Antibody mutations against a Burkholderiales cytochrome c

The target, cytochrome c from Burkholderiales (possibly one domain of it): MPRFRLRTVRWYGIVLGGGALLLPCAFAQAQTPDPAQLAEGKLLFQKQANPACATCHTLKDAGSTGAIGPNLDDTGPSKDDIRGVLHSGLGAMPQFDDHLSKDQIDALVNYVFWATHPH

The starting antibody Fv, numbered sequentially along each chain: VH: EVQLVQSGAEVKKPGSSVKVSCKASGYTSRIHDDSWVRQAPGQGLEWMGVINPLFRFTNYAQKFQGRVTITADESTSTAYMELSSLRSEDTAVYYCAREVGGDGGSKIYWGQGTLVTVSS VL: NFMLTQPHSVSESPGKTVTISCTRSSGSIGDNPVQWYQQRPGSAPTTVIYENNKRMSGVPDRFSGSIDSSSNSASLTISGLKTEDEADYYCQSHGPDFTSWVFGGGTKLTVL

Modelled complex:
């Protein structure tokens, strides 16, 4: 379903009580990524990015054992850093946003971030 | 646009250590790695090792494994190379070289070099 | 690791064209991006070409880089030679682990 995003979890802060705290707390959905987007990012990592990330990188969640590039399990990079290296490349790591769509890049960023951090 | 400025020349005795710094200034990016390269008098360029602080890895040429340590301090935009158990054959100019990811590909910038003379 | 082999020296007259070769001993020259560095006597290297054929900012368009899979080599071509082009030139690529570097032996260019 390409145009509809499913969110599996929304985190709400609800303030119960009288007086000055009647405002509902609406929290952004950024803390729990869309499962469909994670699945898309994982598939891109494993197979569909050109070249496939798994060919060069170890990432335990993806089941990849590539040792040409850094083992990503050891890294813990921010989303901005992941997006930065996908945009610019570095050395033998190519640029990816010249041939992947914005949605594909977003899916990769969110998947790699999720897979390299506690969840 | 990126400038790499290295620490000054050093004269060292055999058996001692040297630590060379390389400070980056101007426009740069977190998406980089820093290599260290040396050049003995009248010789070619010899790669010693690399650090990537974003992904937290180092890789050293086999020849220097056990004697070289490359570190980075991102708060000061400075990389360091330390070479221990110096011998006269380590007399060389030591360069830092930064490979920076960016639009249009990965560009490499060089420091000015640091002469290390090892003599008794 | 593989080796990159360059001629020890080349020479050519001002206004002419010279090509400096960089031959890879094993694996494909196209597997790893090739850089070219210029080093004048007493100076640090500077990057002329990166990623096979891209010029660094400020490098004249008379400098060009190329890859030839049939000879398994990279080339630096300098047309319209000037006396200021006299320098040592090094090729370099990433090693098989993509984090190490491999240098060619260097080529002294003399402009007669």
């Amino acid at each position: 379903m390409p145009r509809f995003r499913l969110r599996t979890v929304r985190w709400y802060g609800i303030v119960l009580g009288g007086g000055a705290l009647l405002l509902p707390c609406a929290f952004a959905q950024a803390q729990t990524p869309d499962p469909a987007q994670l699945a898309e990012g994982k598939l891109l990592f494993q197979k569909q990015a050109n070249p496939a990330c798994a060919t060069c990188h170890t990432l335990k969640d993806a089941g990849s054992t590539g040792a040409i590039g850094p083992n990503l399990d050891d890294t813990g990079p921010s989303k901005d850093d992941i997006r930065g290296v996908l945009h610019s490349g570095l050395g033998a790591m190519p640029q990816f946003d010249d041939h992947l769509s914005k949605d594909q890049i977003d899916a990769l960023v969110n998947y790699v971030f999720w897979a390299t951090h506690p969840h | 646009e990126v400038q790499l400025v290295q620490s000054g020349a050093e004269v060292k005795k055999p058996g001692s250590s040297v630590k060379v710094s390389c400070k980056a200034s101007g426009y740069t990016s977190r998406i980089h790695d820093d290599s260290w390269v040396r050049q003995a008098p009248g010789q070619g360029l010899e790669w010693m090792g690399v650090i990537n602080p974003l992904f937290r890895f180092t890789n050293y040429a086999q020849k220097f494994q056990g004697r070289v340590t490359i570190t980075a301090d991102e708060s000061t935009s400075t990389a360091y190379m330390e070479l221990s158990s110096l011998r006269s054959e380590d007399t060389a100019v030591y360069y830092c070289a930064r490979e920076v990811g960016g639009d249009g590909g990965s560009k490499i910038y060089w420091g000015q070099g640091t002469l290390v003379t090892v003599s008794s | 690791n593989f080796m990159l082999t360059q001629p020890h020296s080349v020479s050519e007259s001002p206004g002419k064209t010279v090509t400096i070769s960089c031959t890879r001993s094993s694996g494909s020259i196209g597997d790893n991006p090739v850089q070219w560095y210029q080093q004048r006597p007493g100076s640090a290297p500077t990057t002329v070409i990166y990623e096979n054929n891209k010029r660094m900012s400020g490098v004249p368009d008379r400098f060009s880089g190329s890859i030839d899979s049939s000879s398994n080599s990279a080339s630096l071509t300098i047309s319209g030679l000037k006396t200021e082009d006299e320098a040592d030139y090094y090729c370099q690529s990433h090693g098989p682990d993509f984090t190490s570097w491999v240098f060619g032996g260097g080529t002294k260019l003399t402009v007669l």

All structures here are computed, so every effect on binding is a prediction rather than a measurement.

1. What happens with S to L at heavy position 106 and P to Q at light position 96? S106 rests on target L90 and hydrogen-bonds to the backbone of target G91, while P96 grazes target I68. Prediction: binding is much weaker, and the starting design stays. No reliable pose emerges. Leucine's side chain cannot hydrogen-bond, a plausible cost, though either mutation could be responsible.

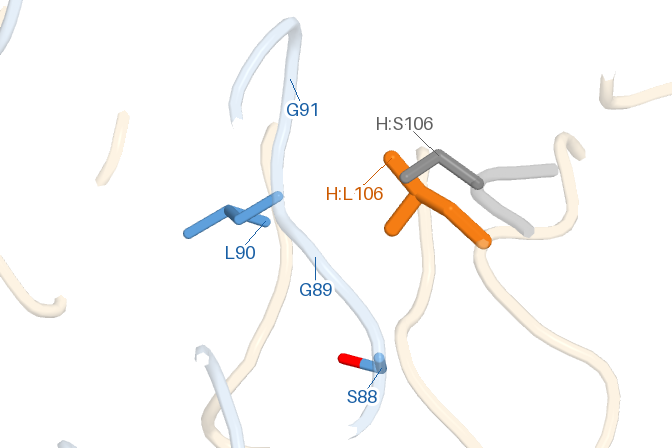
S to L at heavy position 106 beside target S88, G89, L90 and G91, with the old side chain gray, the new one orange and the target blue. Throughout, dashed lines are the polar contacts of just the one model drawn; the discussion ignores those that don't recur across predictions.

2. How about F to L at heavy position 57 with H to N at light position 94? F57 lies against target P70, and H94 against target G91. Prediction: affinity falls, and neither mutation is kept. The pose is uncertain. Both mutations remove a flat ring, which may suit the shallow surfaces of proline and glycine.

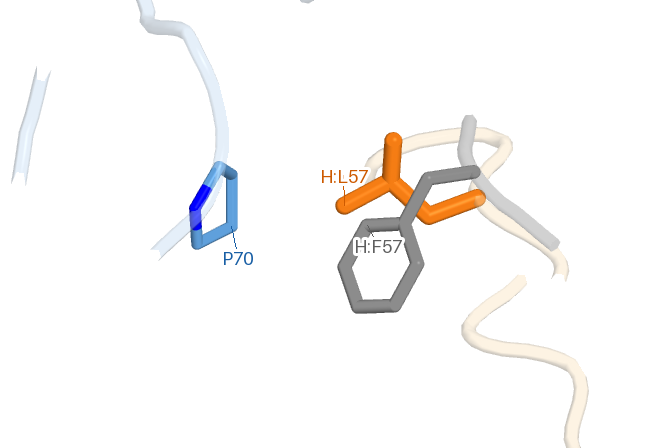
F to L at heavy position 57, with target P70.

3. What does G to S at heavy position 102 do? The glycine only brushes target S88 and Q95. Prediction: binding is improved, and this becomes the working design. Serine makes the same faint contacts, but heavy R30 and I31 now both pack against target D81. Serine may restrict the loop and subtly reseat the antibody.

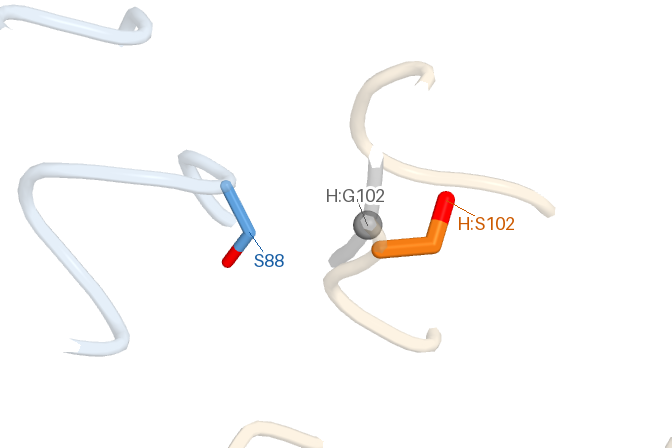
G to S at heavy position 102, with target S88.

4. What follows from R to Y at heavy position 30 and R to A at heavy position 56? R30 packs against target D81 and forms a salt bridge with it, while R56 skims target D74 and T75. Prediction: affinity falls sharply, so both arginines stay. The complex cannot be placed with confidence. Removing positive charges near target aspartates is a likely cause, but their shares cannot be separated.

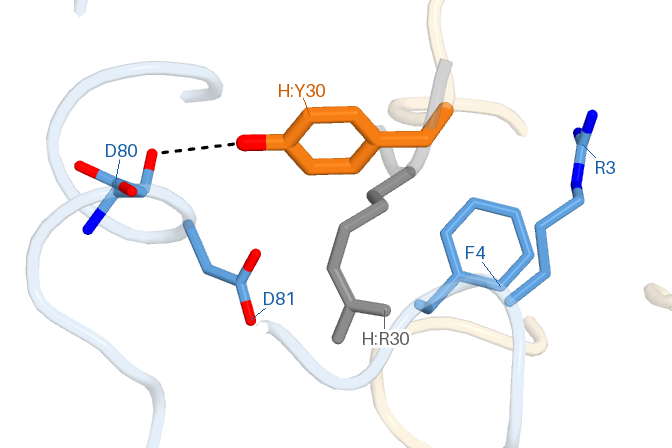
R to Y at heavy position 30, with target R3, F4, D80 and D81.

5. Does P to F at light position 96 matter? The proline has only marginal contact with target I68. Prediction: binding is essentially unchanged, and the working design keeps proline. Phenylalanine also just grazes I68, so its larger ring apparently finds little extra surface.

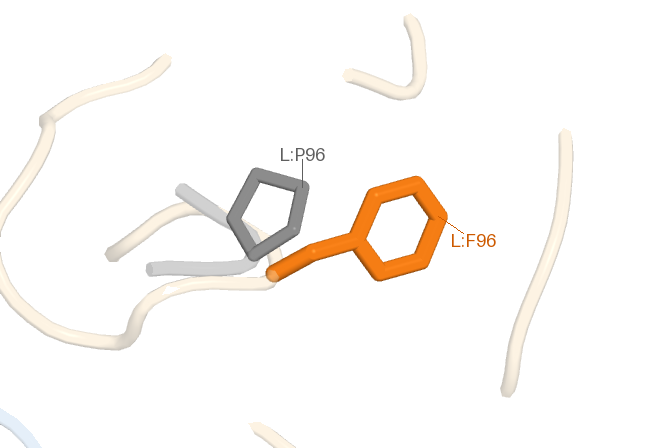
P to F at light position 96, with no target residue near enough to draw.

6. And P to K at light position 33, where the proline sits against target A92? Prediction: affinity holds about level, and the mutation is not adopted. Lysine makes no lasting target contact, and heavy I31 loses its packing on target D81. Neither lost contact seems essential.

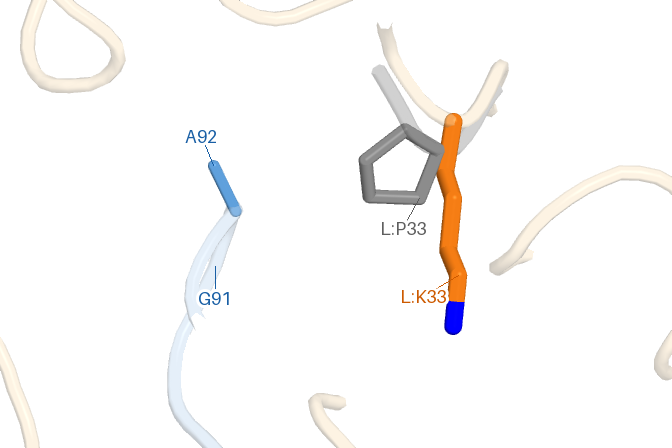
P to K at light position 33, with target G91 and A92.

7. What comes of T to I at heavy position 58 with F to S at light position 98? T58 has no stable target contact, while F98 packs against target I68 and A92. Prediction: the pair is superior by the score and enters the working design. I58 still makes no steady contact. S98 keeps the packing on I68 and adds hydrogen bonding to its backbone, including a backbone-to-backbone bond. That pairing could explain the gain, although I58 may contribute indirectly.

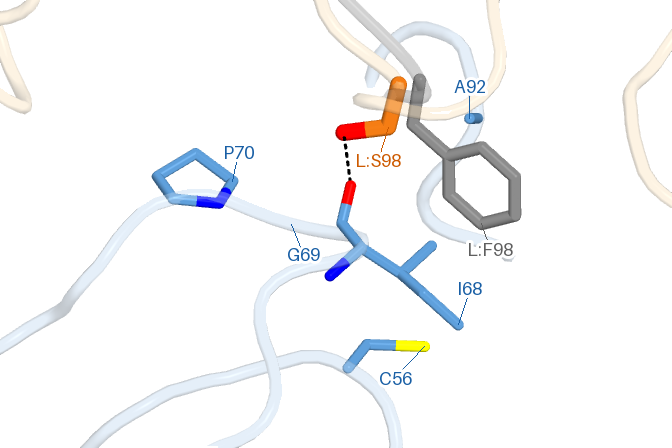
F to S at light position 98, with target C56, I68, G69, P70 and A92.

8. How does the design respond to I to N at heavy position 31 and G to S at heavy position 105? I31 nestles against target D81, G84, V85 and L90, while G105 brushes target S88 and Q95. Prediction: binding is greatly reduced, and both mutations are dropped. There is no dependable pose. A polar amide probably suits the greasy V85 and L90 patch poorly, though the serine may also cost something.

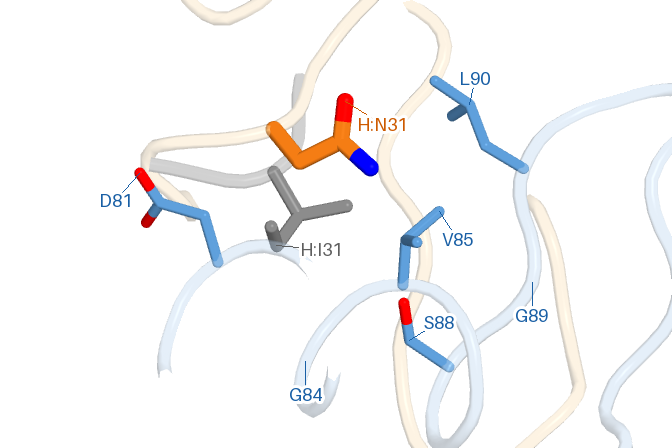
I to N at heavy position 31, with target residues including D81, G84, V85 and L90.

9. What about H to L at heavy position 32 with S to M at light position 98? H32 grazes target L90, while S98 packs against target I68 and hydrogen-bonds to its backbone. Prediction: this step is inferior by the score, so the working design stands. L32 still only grazes L90. M98 keeps the backbone-to-backbone bond and touches target C56, I68, G69, A92 and M93. Broader packing may not repay the loss of serine's hydroxyl, or the cost may lie with L32.

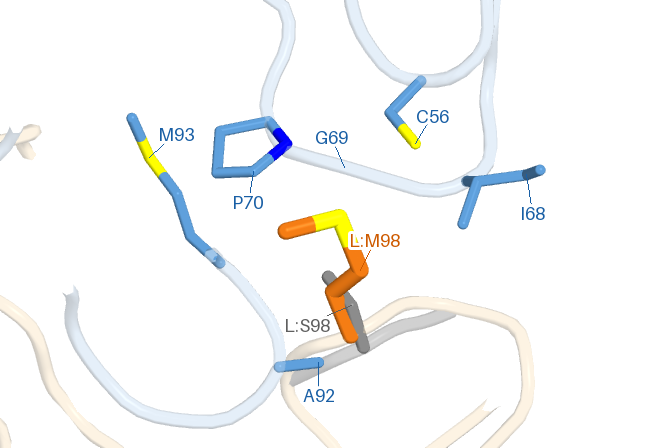
S to M at light position 98, with target C56, I68, G69, P70, A92 and M93.

10. Where do R to Y at heavy position 56 and P to H at light position 33 lead? R56 skims target D74 and T75, and P33 rests on target A92. Prediction: binding is far weaker, and neither is retained. No trustworthy pose is available. Light position 33 tolerates lysine in step 6, whereas both steps that replace R56 fare badly. This hints that its charge matters, but it is never mutated alone.

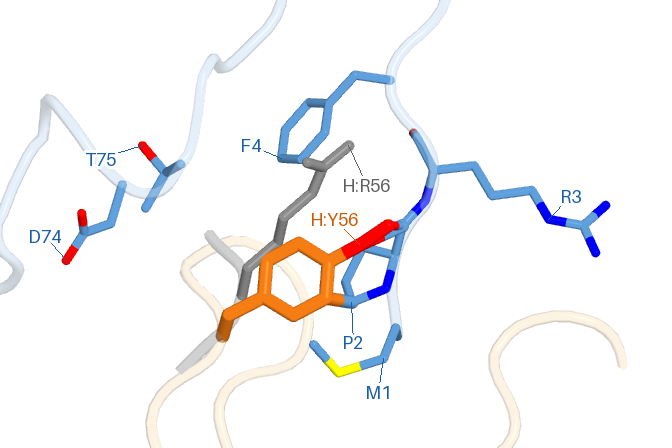
R to Y at heavy position 56, with target M1 through F4, D74 and T75.

11. What is the effect of N to M at light position 32 with P to F at light position 96? N32 lightly touches target A92, as P96 does target I68. Prediction: affinity rises, and both join the working design. M32 brushes I68 and A92, F96 brushes I68, and heavy E99 loses its packing on target L90 and G91. These contacts do not explain the gain. F96 alone is neutral in step 5, which points toward M32 or the combination, though the background has since changed.

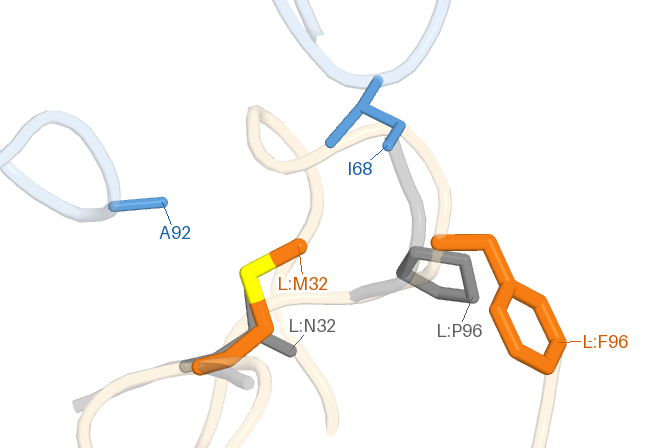
N to M at light position 32 and P to F at light position 96, with target I68 and A92.

12. How do G to A at heavy position 101 and D to G at heavy position 103 fare? G101 skirts target S88, G89 and L90. D103 hydrogen-bonds to target H87 and, through its backbone, to target Q95. Prediction: affinity falls steeply, and the pair is discarded. A101 keeps the same slight contacts, while G103 merely grazes H87. The lost hydrogen bonds are a likely cause, although alanine could also strain the loop.

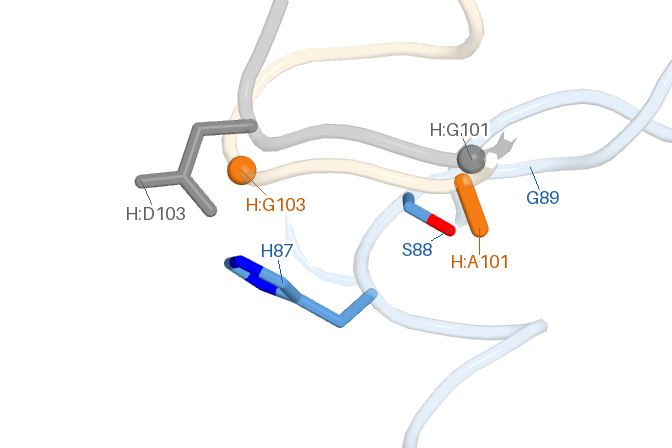
G to A at heavy position 101 and D to G at heavy position 103, with target H87, S88 and G89.

13. What results from D to I at heavy position 33 and G to T at heavy position 105? D33 just reaches target L90, and G105 brushes target S88 and Q95. Prediction: binding is strongly reduced, leaving the working design as it is. I33 packs against L90 and T105 forms a backbone-to-backbone hydrogen bond with S88, but heavy D103 loses its bonds to target H87 and Q95. Either that exchange or the removal of D33 could be costly.

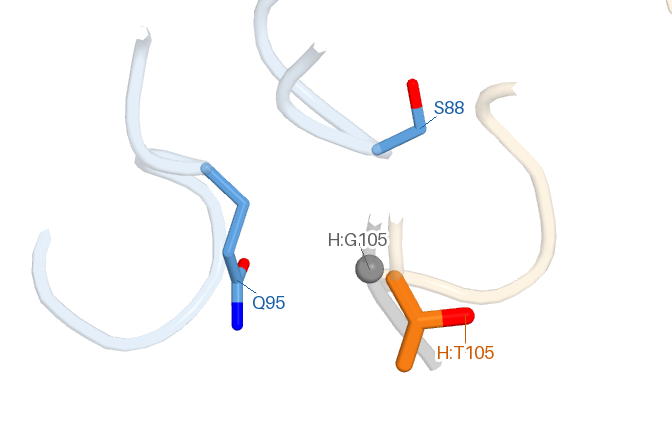
G to T at heavy position 105, with target S88 and Q95.

14. What if G to T at heavy position 105 comes instead with V to I at heavy position 100? V100 grazes target L90, and G105 skims target S88 and Q95. Prediction: binding is about unchanged, and neither mutation is kept. I100 still grazes L90, T105 again bonds to S88, and heavy D103 again loses its bonds. Meanwhile heavy D33 gains packing on target L90, heavy F55 reaches target I82, and heavy R56 hydrogen-bonds to the backbone of target T75. These gains may compensate, and the comparison suggests that replacing D33 is the larger problem in step 13.

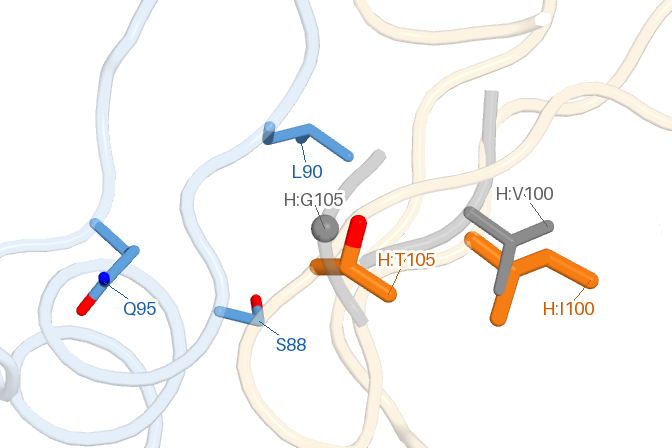
G to T at heavy position 105 and V to I at heavy position 100, with target S88, L90 and Q95.

The best design overall is the working design from step 11. It carries heavy I58 and S102 with light M32, F96 and S98. Its predicted binding is much stronger than that of the starting design, and its interface is modeled with confidence.

Its sequence: VH: EVQLVQSGAEVKKPGSSVKVSCKASGYTSRIHDDSWVRQAPGQGLEWMGVINPLFRFINYAQKFQGRVTITADESTSTAYMELSSLRSEDTAVYYCAREVGSDGGSKIYWGQGTLVTVSS VL: NFMLTQPHSVSESPGKTVTISCTRSSGSIGDMPVQWYQQRPGSAPTTVIYENNKRMSGVPDRFSGSIDSSSNSASLTISGLKTEDEADYYCQSHGFDSTSWVFGGGTKLTVL

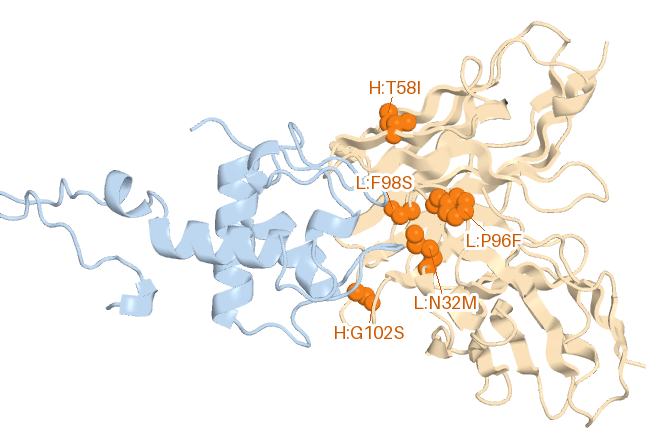
The whole final complex, with the target pale blue, the antibody pale orange and side chains that differ from the start as orange spheres.

What does this target want from a binder? On the heavy chain, the predictions favor a positive charge at position 30 for target D81, with L54 packing alongside, and a branched hydrophobic residue at 31 for target V85 and L90. They favor keeping aromatic rings at 55, against target P77 and V85, and at 57, against target P70, with arginine at 56 near target D74 and T75. Short polar residues at heavy 103 and 106 supply hydrogen bonds to target H87, Q95 and G91.

On the light chain, the predictions favor serine at 98 for the backbone of target I68, histidine at 94 against target G91 and A92, and methionine at 32 paired with phenylalanine at 96 on the rim.

They argue against removing the arginines near target aspartates, making heavy 31 polar, cutting heavy 103 back to glycine, or putting hydrophobic bulk at heavy 33, heavy 106 or light 98. These cautions come from paired mutations, so each position's share remains an inference.